# Reviewing a nanobody interface on a RelE/ParE family toxin

The target was a RelE/ParE family toxin from a type II toxin-antitoxin system of Actinomadura, possibly one domain of the full protein. The site spanned helical residues from Lys34 to Arg39 and from Gln44 to Asp55, with Met41 and Arg42 in the loop between them.

Target sequence: MGGGGPTGGDVPRGGHALPARGNRVKIEWSPAAKRSAARFMRDQDGMCRLVAAIDRLADDPRPPDAFIRGEYHRLRIGPYRVMYLIQDQLITIDHVDRIADQGE

Starting nanobody (122 residues): QVQLQESGGGLVQAGGSLRLSCAASGNTLREFAAGWYRQAPGKEREFVAGIIFLDSTAYADSVKGRFTISRDNAKNTVYLQMNSLKPEDTAVYYCAVILRRDGNPSDVGAYWGQGTQVTVSS

Co-folded model of the target and the binder:
């Protein structure tokens, strides 16, 4: 569909100019993702890296190291896997898993 | 940039109760995570309880059923209610938060309070 014009007004060329204030994609966490993050707070350093990587999605929703499967995007951050959806200007963090080491 | 002020520690008899408070400047606690950690002499710092946003909590096995973490968003304060205290709960208790550094959304770090001593006598 090329006839709808650019969403967000008159910037048809990909918006390589400075993003307007408030142009970052919004991030919301599902209840399941919040519960998982609470359980993972034992790993404070890992949680900091996880949250930072998720926050960076607001500026770069499709980083090259994200895997795409169907509608889902998946990031790996150390032992964590973040599954998220992109819908217009909203990223939903659907769930966060931790891949256990041997015996975990 | 972030200042955390712990209070509520002290000396208490076994079986007693204490309520720790951690007040943050700059309205930081509502965005990410806050938690309590403790360190006894000669031991490594260990996780006690954590809360993400206002509604998701986790506890160390050793304190489940006895400790309750909560957050008062209006006061920008997180609490740890400690009941049925035991001598092995004796430690310095630290408040920590996970939040954006200098308002930078892609740079997240942990910030720590100075600690408050809890001593449980038998």
């Amino acid at each position: 569909m090329g006839g709808g014009g650019p969403t967000g007004g008159d910037v048809p060329r990909g918006g390589h100019a400075l993003p307007a204030r408030g142009n970052r994609v919004k991030i919301e966490w599902s209840p399941a993702a919040k519960r998982s993050a609470a359980r993972f707070m034992r790993d404070q350093d890992g949680m900091c890296r996880l949250v930072a990587a998720i926050d960076r999605l607001a500026d770069d929703p499709r980083p090259p190291d994200a895997f795409i499967r169907g509608e889902y995007h998946r990031l790996r951050i150390g032992p964590y896997r973040v599954m998220y959806l992109i819908q217009d200007q909203l990223i939903t963090i659907d769930h966060v898993d931790r891949i256990a080491d041997q015996g975990e | 940039q972030v200042q955390l002020q712990e209070s509520g520690g002290g000396l208490v008899q076994a079986g007693g109760s204490l309520r720790l408070s951690c007040a943050a400047s700059g309205n930081t606690l509502r965005e990410f995570a806050a938690g309590w950690y403790r360190q006894a002499p000669g031991k490594e710092r260990e996780f006690v309880a954590g809360i993400i946003f206002l509604d998701s909590t986790a506890y160390a096995d050793s304190v489940k059923g006895r400790f309750t973490i909560s957050r008062d968003n209006a006061k920008n304060t997180v609490y740890l209610q400690m009941n049925s205290l035991k001598p092995e709960d004796t430690a310095v208790y630290y408040c920590a938060v996970i939040l954006r550094r200098d308002g930078n959304p892609s740079d997240v770090g942990a910030y720590w309070g100075q600690g408050t001593q809890v001593t449980v006598s038998s």

Residues were numbered sequentially along each chain, not by an antibody scheme. All structures and outcomes here were computed predictions, untested by experiment. A script chose the substitutions, and each step was compared with the parent, the best design up to that point.

## Around Gln44 and the CDR2 face

Step 1, A110S in CDR3, ranked far higher and became the parent. Alanine had only rested against the target's Gln44, whereas serine hydrogen-bonded to it and touched Cys48. The binder's Ile98 also gained the target's Met47 and Val51, and its Val108 reached the target's Asp55. The small hydroxyl probably suited the glutamine amide and helped seat the loop.

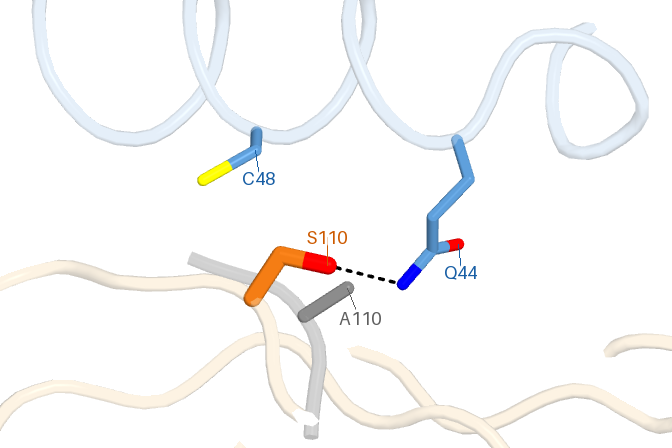
A110S is shown by Gln44 and Cys48, with the old side chain gray, the new one orange and target residues blue. Here and below, any dashes link polar atoms that lie close in one sampled model; some don't hold up in repeat predictions, and the text doesn't count them.

With I52A in CDR2, step 2, predicted binding was much weaker. Isoleucine had covered the target's Ala37, Ala38 and Met41, and the variant could not be placed reliably. A methyl group was presumably too small for this nonpolar patch.

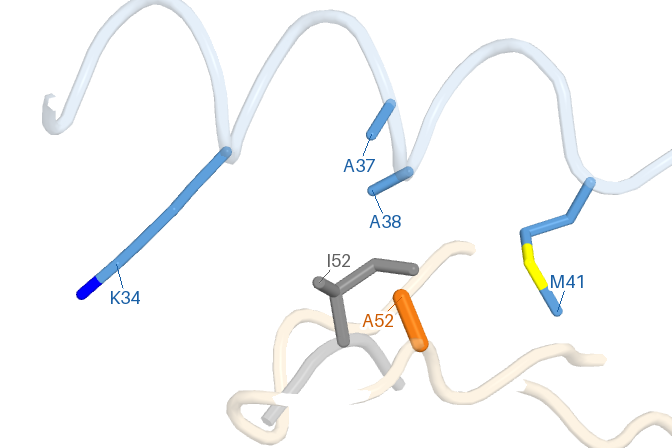
I52A appears with target Lys34, Ala37, Ala38 and Met41.

Step 3, A58D/A96N, ranked lower. In CDR2, Asp58 kept alanine's contact with the target's Ala38, added Arg39 and formed a salt bridge with Arg42. In CDR3, Asn96 hydrogen-bonded to the target's Gln44, which alanine had only grazed. However, the extra contacts that Ile98 and Val108 had gained in step 1 disappeared. Neither substitution could be blamed alone.

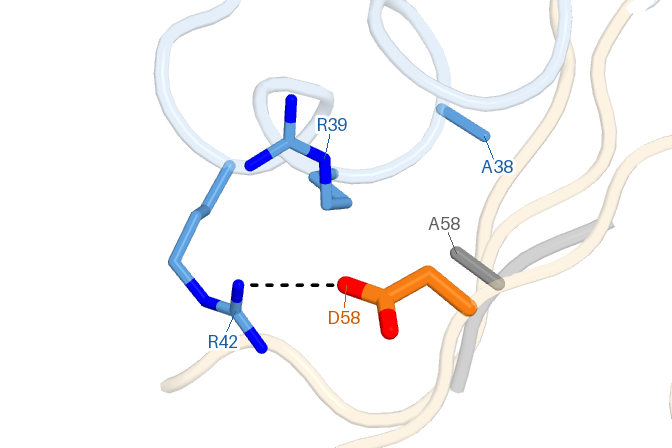
A58D is drawn near target Ala38, Arg39 and Arg42.

G109L in CDR3, step 4, was less likely to bind, by the model. Glycine had brushed the target's Cys48, but leucine found no stable partner, and neighboring binder residues lost contacts with Gln44, Val51 and Asp55. The added bulk may have disturbed the loop.

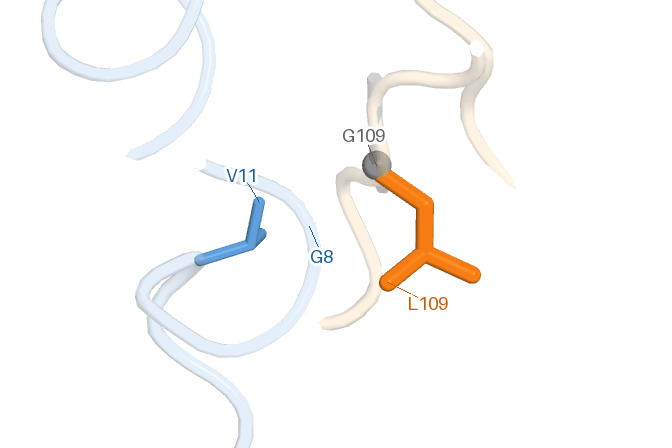
G109L is shown near target Gly8 and Val11, with the old binder overlaid on the new pose.

Step 5 introduced G50Y in CDR2 and ranked far worse. Glycine had lightly touched the target's Met41, and tyrosine left the binding pose uncertain. There was probably no room for a ring.

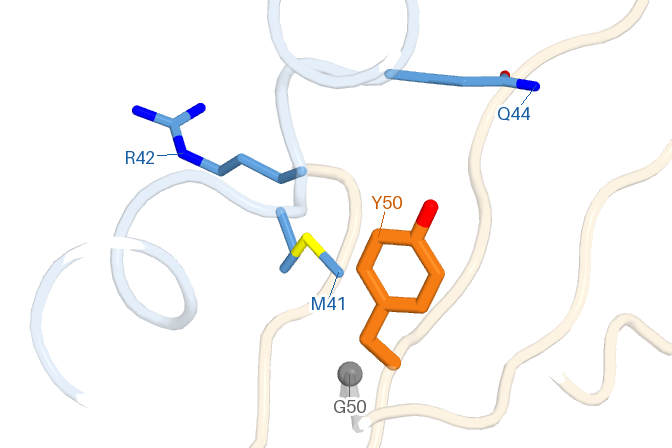
G50Y appears beside target Met41, Arg42 and Gln44.

Predicted binding was far weaker for A96T, step 6. Threonine pressed against the target's Gln44 and hydrogen-bonded to it, but the binder's Tyr37 lost that residue, Ile98 lost Val51 and Val108 lost Asp55. Together with step 3, this suggested that a larger polar group here bonded at the expense of the surrounding fit.

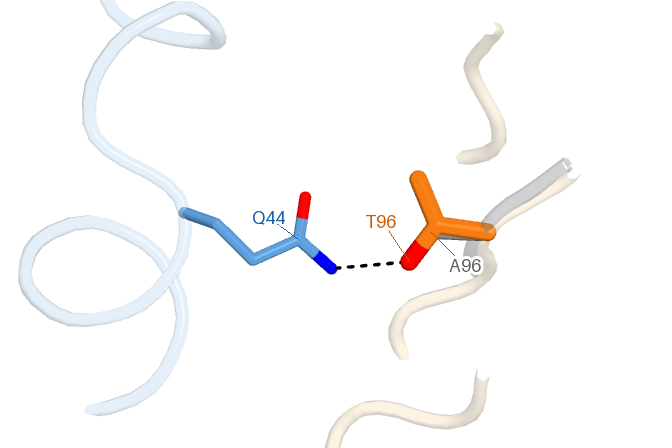
A96T is drawn with target Gln44, the old binder superimposed on the new pose.

## The CDR3 rim and the nonpolar center

Step 7, S106W/G109W in CDR3, ranked worse. Trp106 reached the target's Arg56, where serine had held no lasting contact, and Trp109 lay against Gly4, Gly5 and Pro6 instead of near Cys48. The pose shifted and the binder's Val108 left the target's Asp55. Contacts with a glycine-rich, probably flexible tail may have been poor compensation.

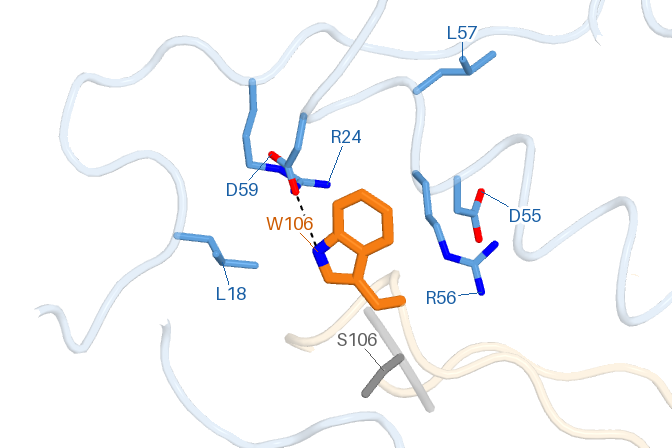
S106W is shown near target Arg24, Asp55 and Arg56, with the old binder overlaid on the new pose.

I52H, step 8, was far less likely to bind, by the model. No dependable pose replaced isoleucine's fit against the target's Ala37, Ala38 and Met41. With alanine also disfavored, the position seemed to need both bulk and nonpolar character.

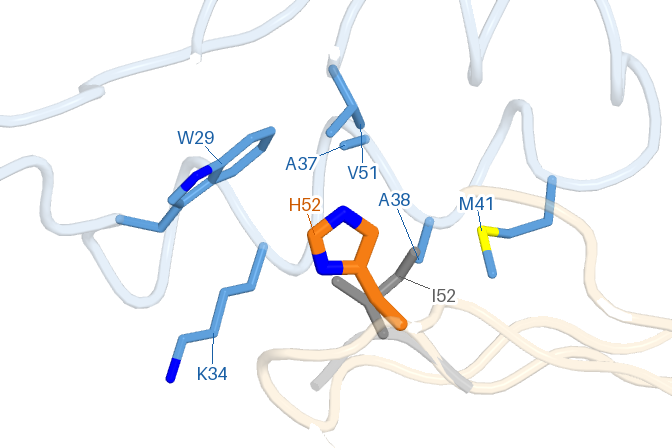
I52H appears among target residues including Ala37, Ala38 and Met41.

Step 9 combined G50K/I98N and ranked far lower, with no trustworthy placement. It put a long, charged side chain beside the target's Met41 and a polar amide where isoleucine had spanned Gln44, Met47, Cys48 and Val51. Either could have disrupted this largely nonpolar surface.

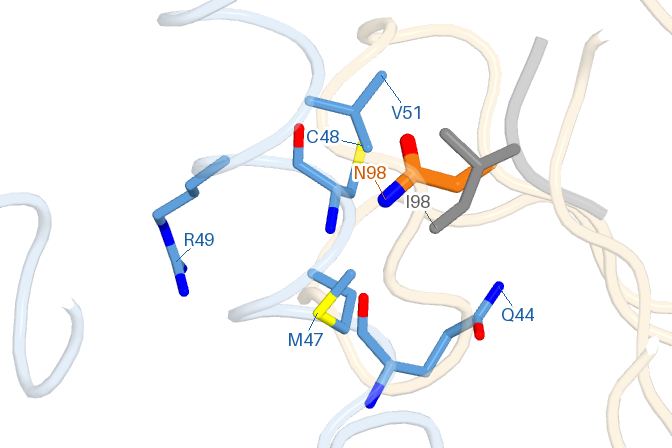
I98N is drawn near target Gln44, Met47, Cys48 and Val51, with the variant laid onto the earlier pose.

## Along the helix from Gln44 to Asp55

For S110T, step 10, predicted binding was weaker. Threonine still touched the target's Gln44 but lost serine's hydrogen bond and its contact with Cys48. The extra methyl may have turned the hydroxyl away.

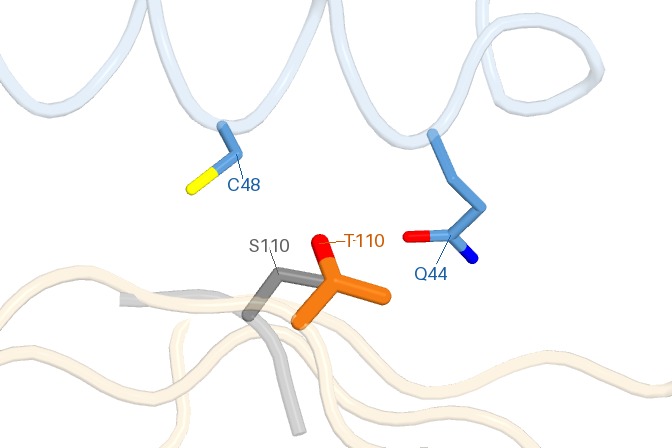
S110T is shown with target Gln44 and Cys48.

Step 11, S110M, ranked much worse. Methionine lay against the target's Gln44 and Cys48 without the hydrogen bond, and the binder's Ile98 lost Gln44. Of the residues tried here, only serine made that bond, a likely reason for its advantage.

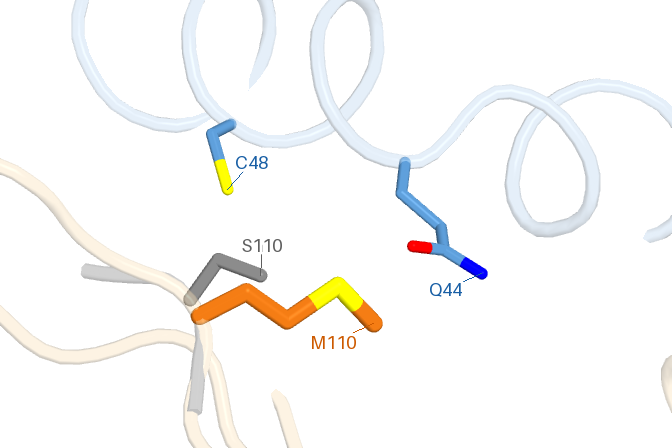
S110M appears against target Gln44 and Cys48.

I98L in step 12 made predicted binding far weaker. Isoleucine had fitted against the target's Gln44, Met47, Cys48 and Val51, yet its isomer gave no reliable pose. Side-chain shape apparently mattered as well as hydrophobicity.

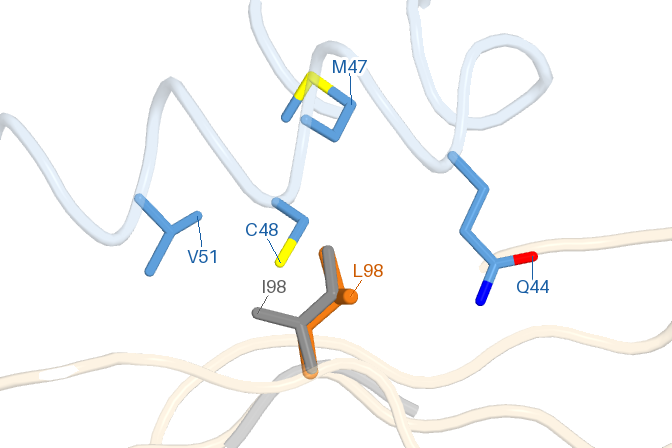
I98L is drawn beside target Gln44, Met47, Cys48 and Val51.

Step 13, F32R/P105N, ranked far lower, and its pose was unresolved. Phe32 in CDR1 had contacted the target's Val51, and Pro105 in CDR3 its Arg24. A charge beside valine or a loop loosened by losing proline could have been responsible.

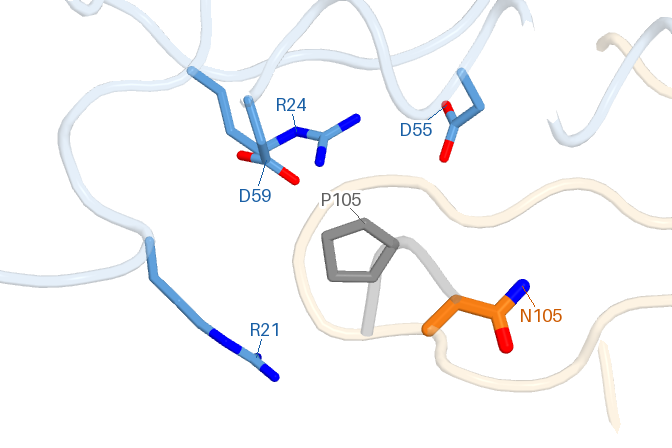
P105N is shown near target Arg21, Arg24, Asp55 and Asp59, with the variant laid onto the earlier pose.

With V108I in CDR3, step 14, predicted binding was stronger, and this design became the parent. Isoleucine kept valine's contacts with the target's Ala52 and Asp55 but not Val51. Elsewhere, the binder's Ala96 settled against Gln44, and the binder's own Asp55 formed a salt bridge with the target's Lys34. The gain may have come from a small overall adjustment, since the local contacts did not explain it.

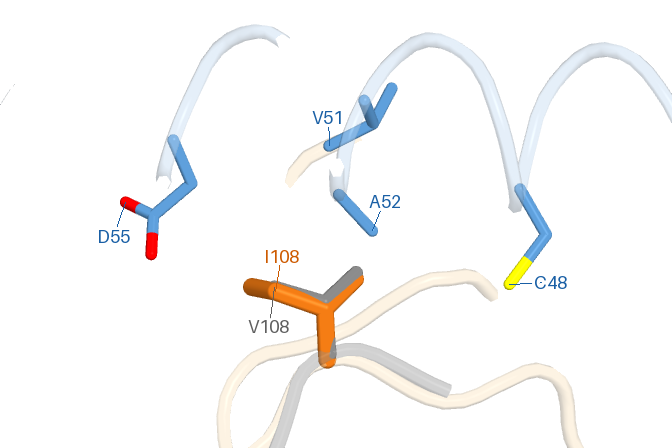
V108I appears with target Cys48, Val51, Ala52 and Asp55.

## The edges of the CDR loops

Step 15, F53G/S56A in CDR2, ranked higher and was carried forward. Phenylalanine had leaned on the target's Trp29 and Lys34, whereas glycine only skimmed Lys34. Ala56 kept serine's contact with Lys34 and added Arg35. The binder's Ile52 gained Lys34 and its Ile108 gained Val51, although the new salt bridge was lost. Smaller residues may have let the loop sit closer, but their contributions were not separated.

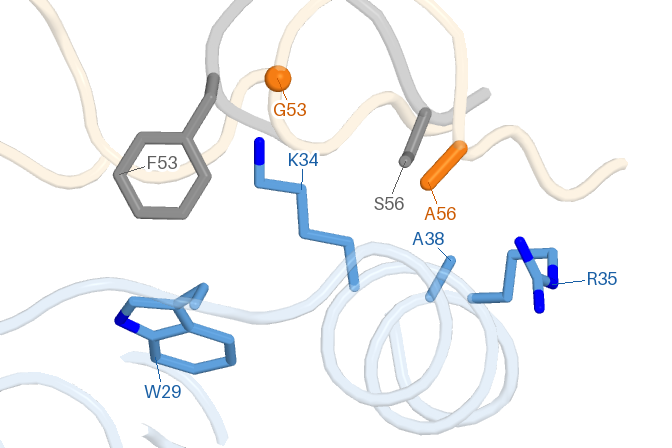
F53G/S56A is drawn with target Trp29, Lys34, Arg35 and Ala38.

S106P in CDR3, step 16, left predicted binding about the same, so the parent stayed. Neither serine nor proline engaged the target consistently.

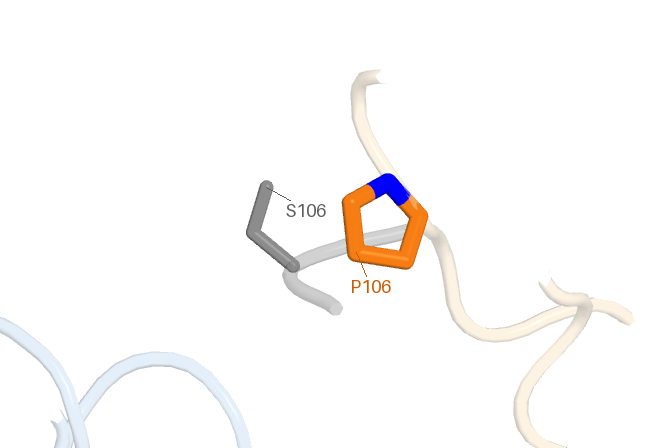
S106P is shown with the old binder overlaid on the new pose and no target residue close enough to draw.

Step 17, A58N, ranked level with the parent and was not kept. Asparagine preserved the contact with the target's Ala38 and added a hydrogen bond to its backbone, perhaps one too exposed to water to help.

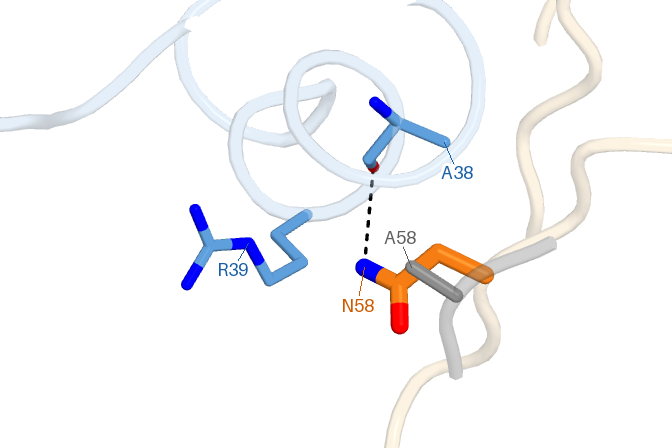
A58N appears next to target Ala38 and Arg39.

Step 18, T28G/A58N, was about as likely to bind as the parent, by the model, and was also set aside. Position 28 in CDR1 made no stable contact before or after. Asn58 again bonded to the backbone of the target's Ala38, this time also touching Arg39.

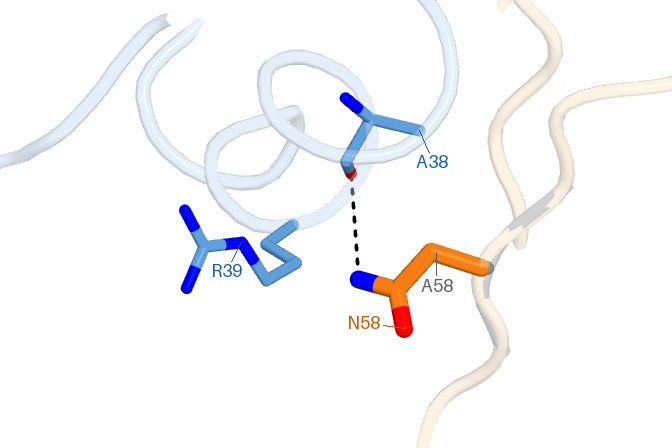
A58N is drawn by target Ala38 and Arg39, the old binder superimposed on the new pose.

## The interface as a whole

The best design came from step 15 and carried F53G/S56A/V108I/A110S. It ranked far higher than the start, with a confidently predicted interface.

Final sequence: QVQLQESGGGLVQAGGSLRLSCAASGNTLREFAAGWYRQAPGKEREFVAGIIGLDATAYADSVKGRFTISRDNAKNTVYLQMNSLKPEDTAVYYCAVILRRDGNPSDIGSYWGQGTQVTVSS

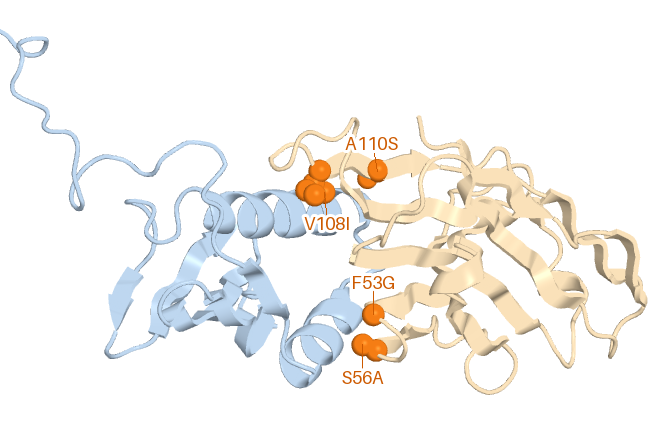
The final complex shows the target in pale blue, the binder in pale orange and the changed side chains as orange spheres.

The predictions favored a close, mostly nonpolar fit, with the binder's Ile52 on the target's Ala37, Ala38 and Met41, Ile98 on Met47, Cys48 and Val51, and Ile108 on Val51, Ala52 and Asp55. They favored a small hydroxyl, Ser110, facing Gln44, small residues at binder positions 50, 96 and 109, and the trimmed Gly53/Ala56 pair near Lys34.

The binder's Phe32 on Val51, Tyr37 and Phe47 around Met41, Trp112 on Gln44 and the salt bridge from Arg100 to the target's Asp55 persisted, though none was tested alone. Binder positions 28, 58 and 106 tolerated the modest changes G, N and P, respectively.

The predictions argued against replacing Ile52 or Ile98, adding bulk at 50, 109 or 110, and gaining polar bonds at the cost of CDR3's fit along the helix.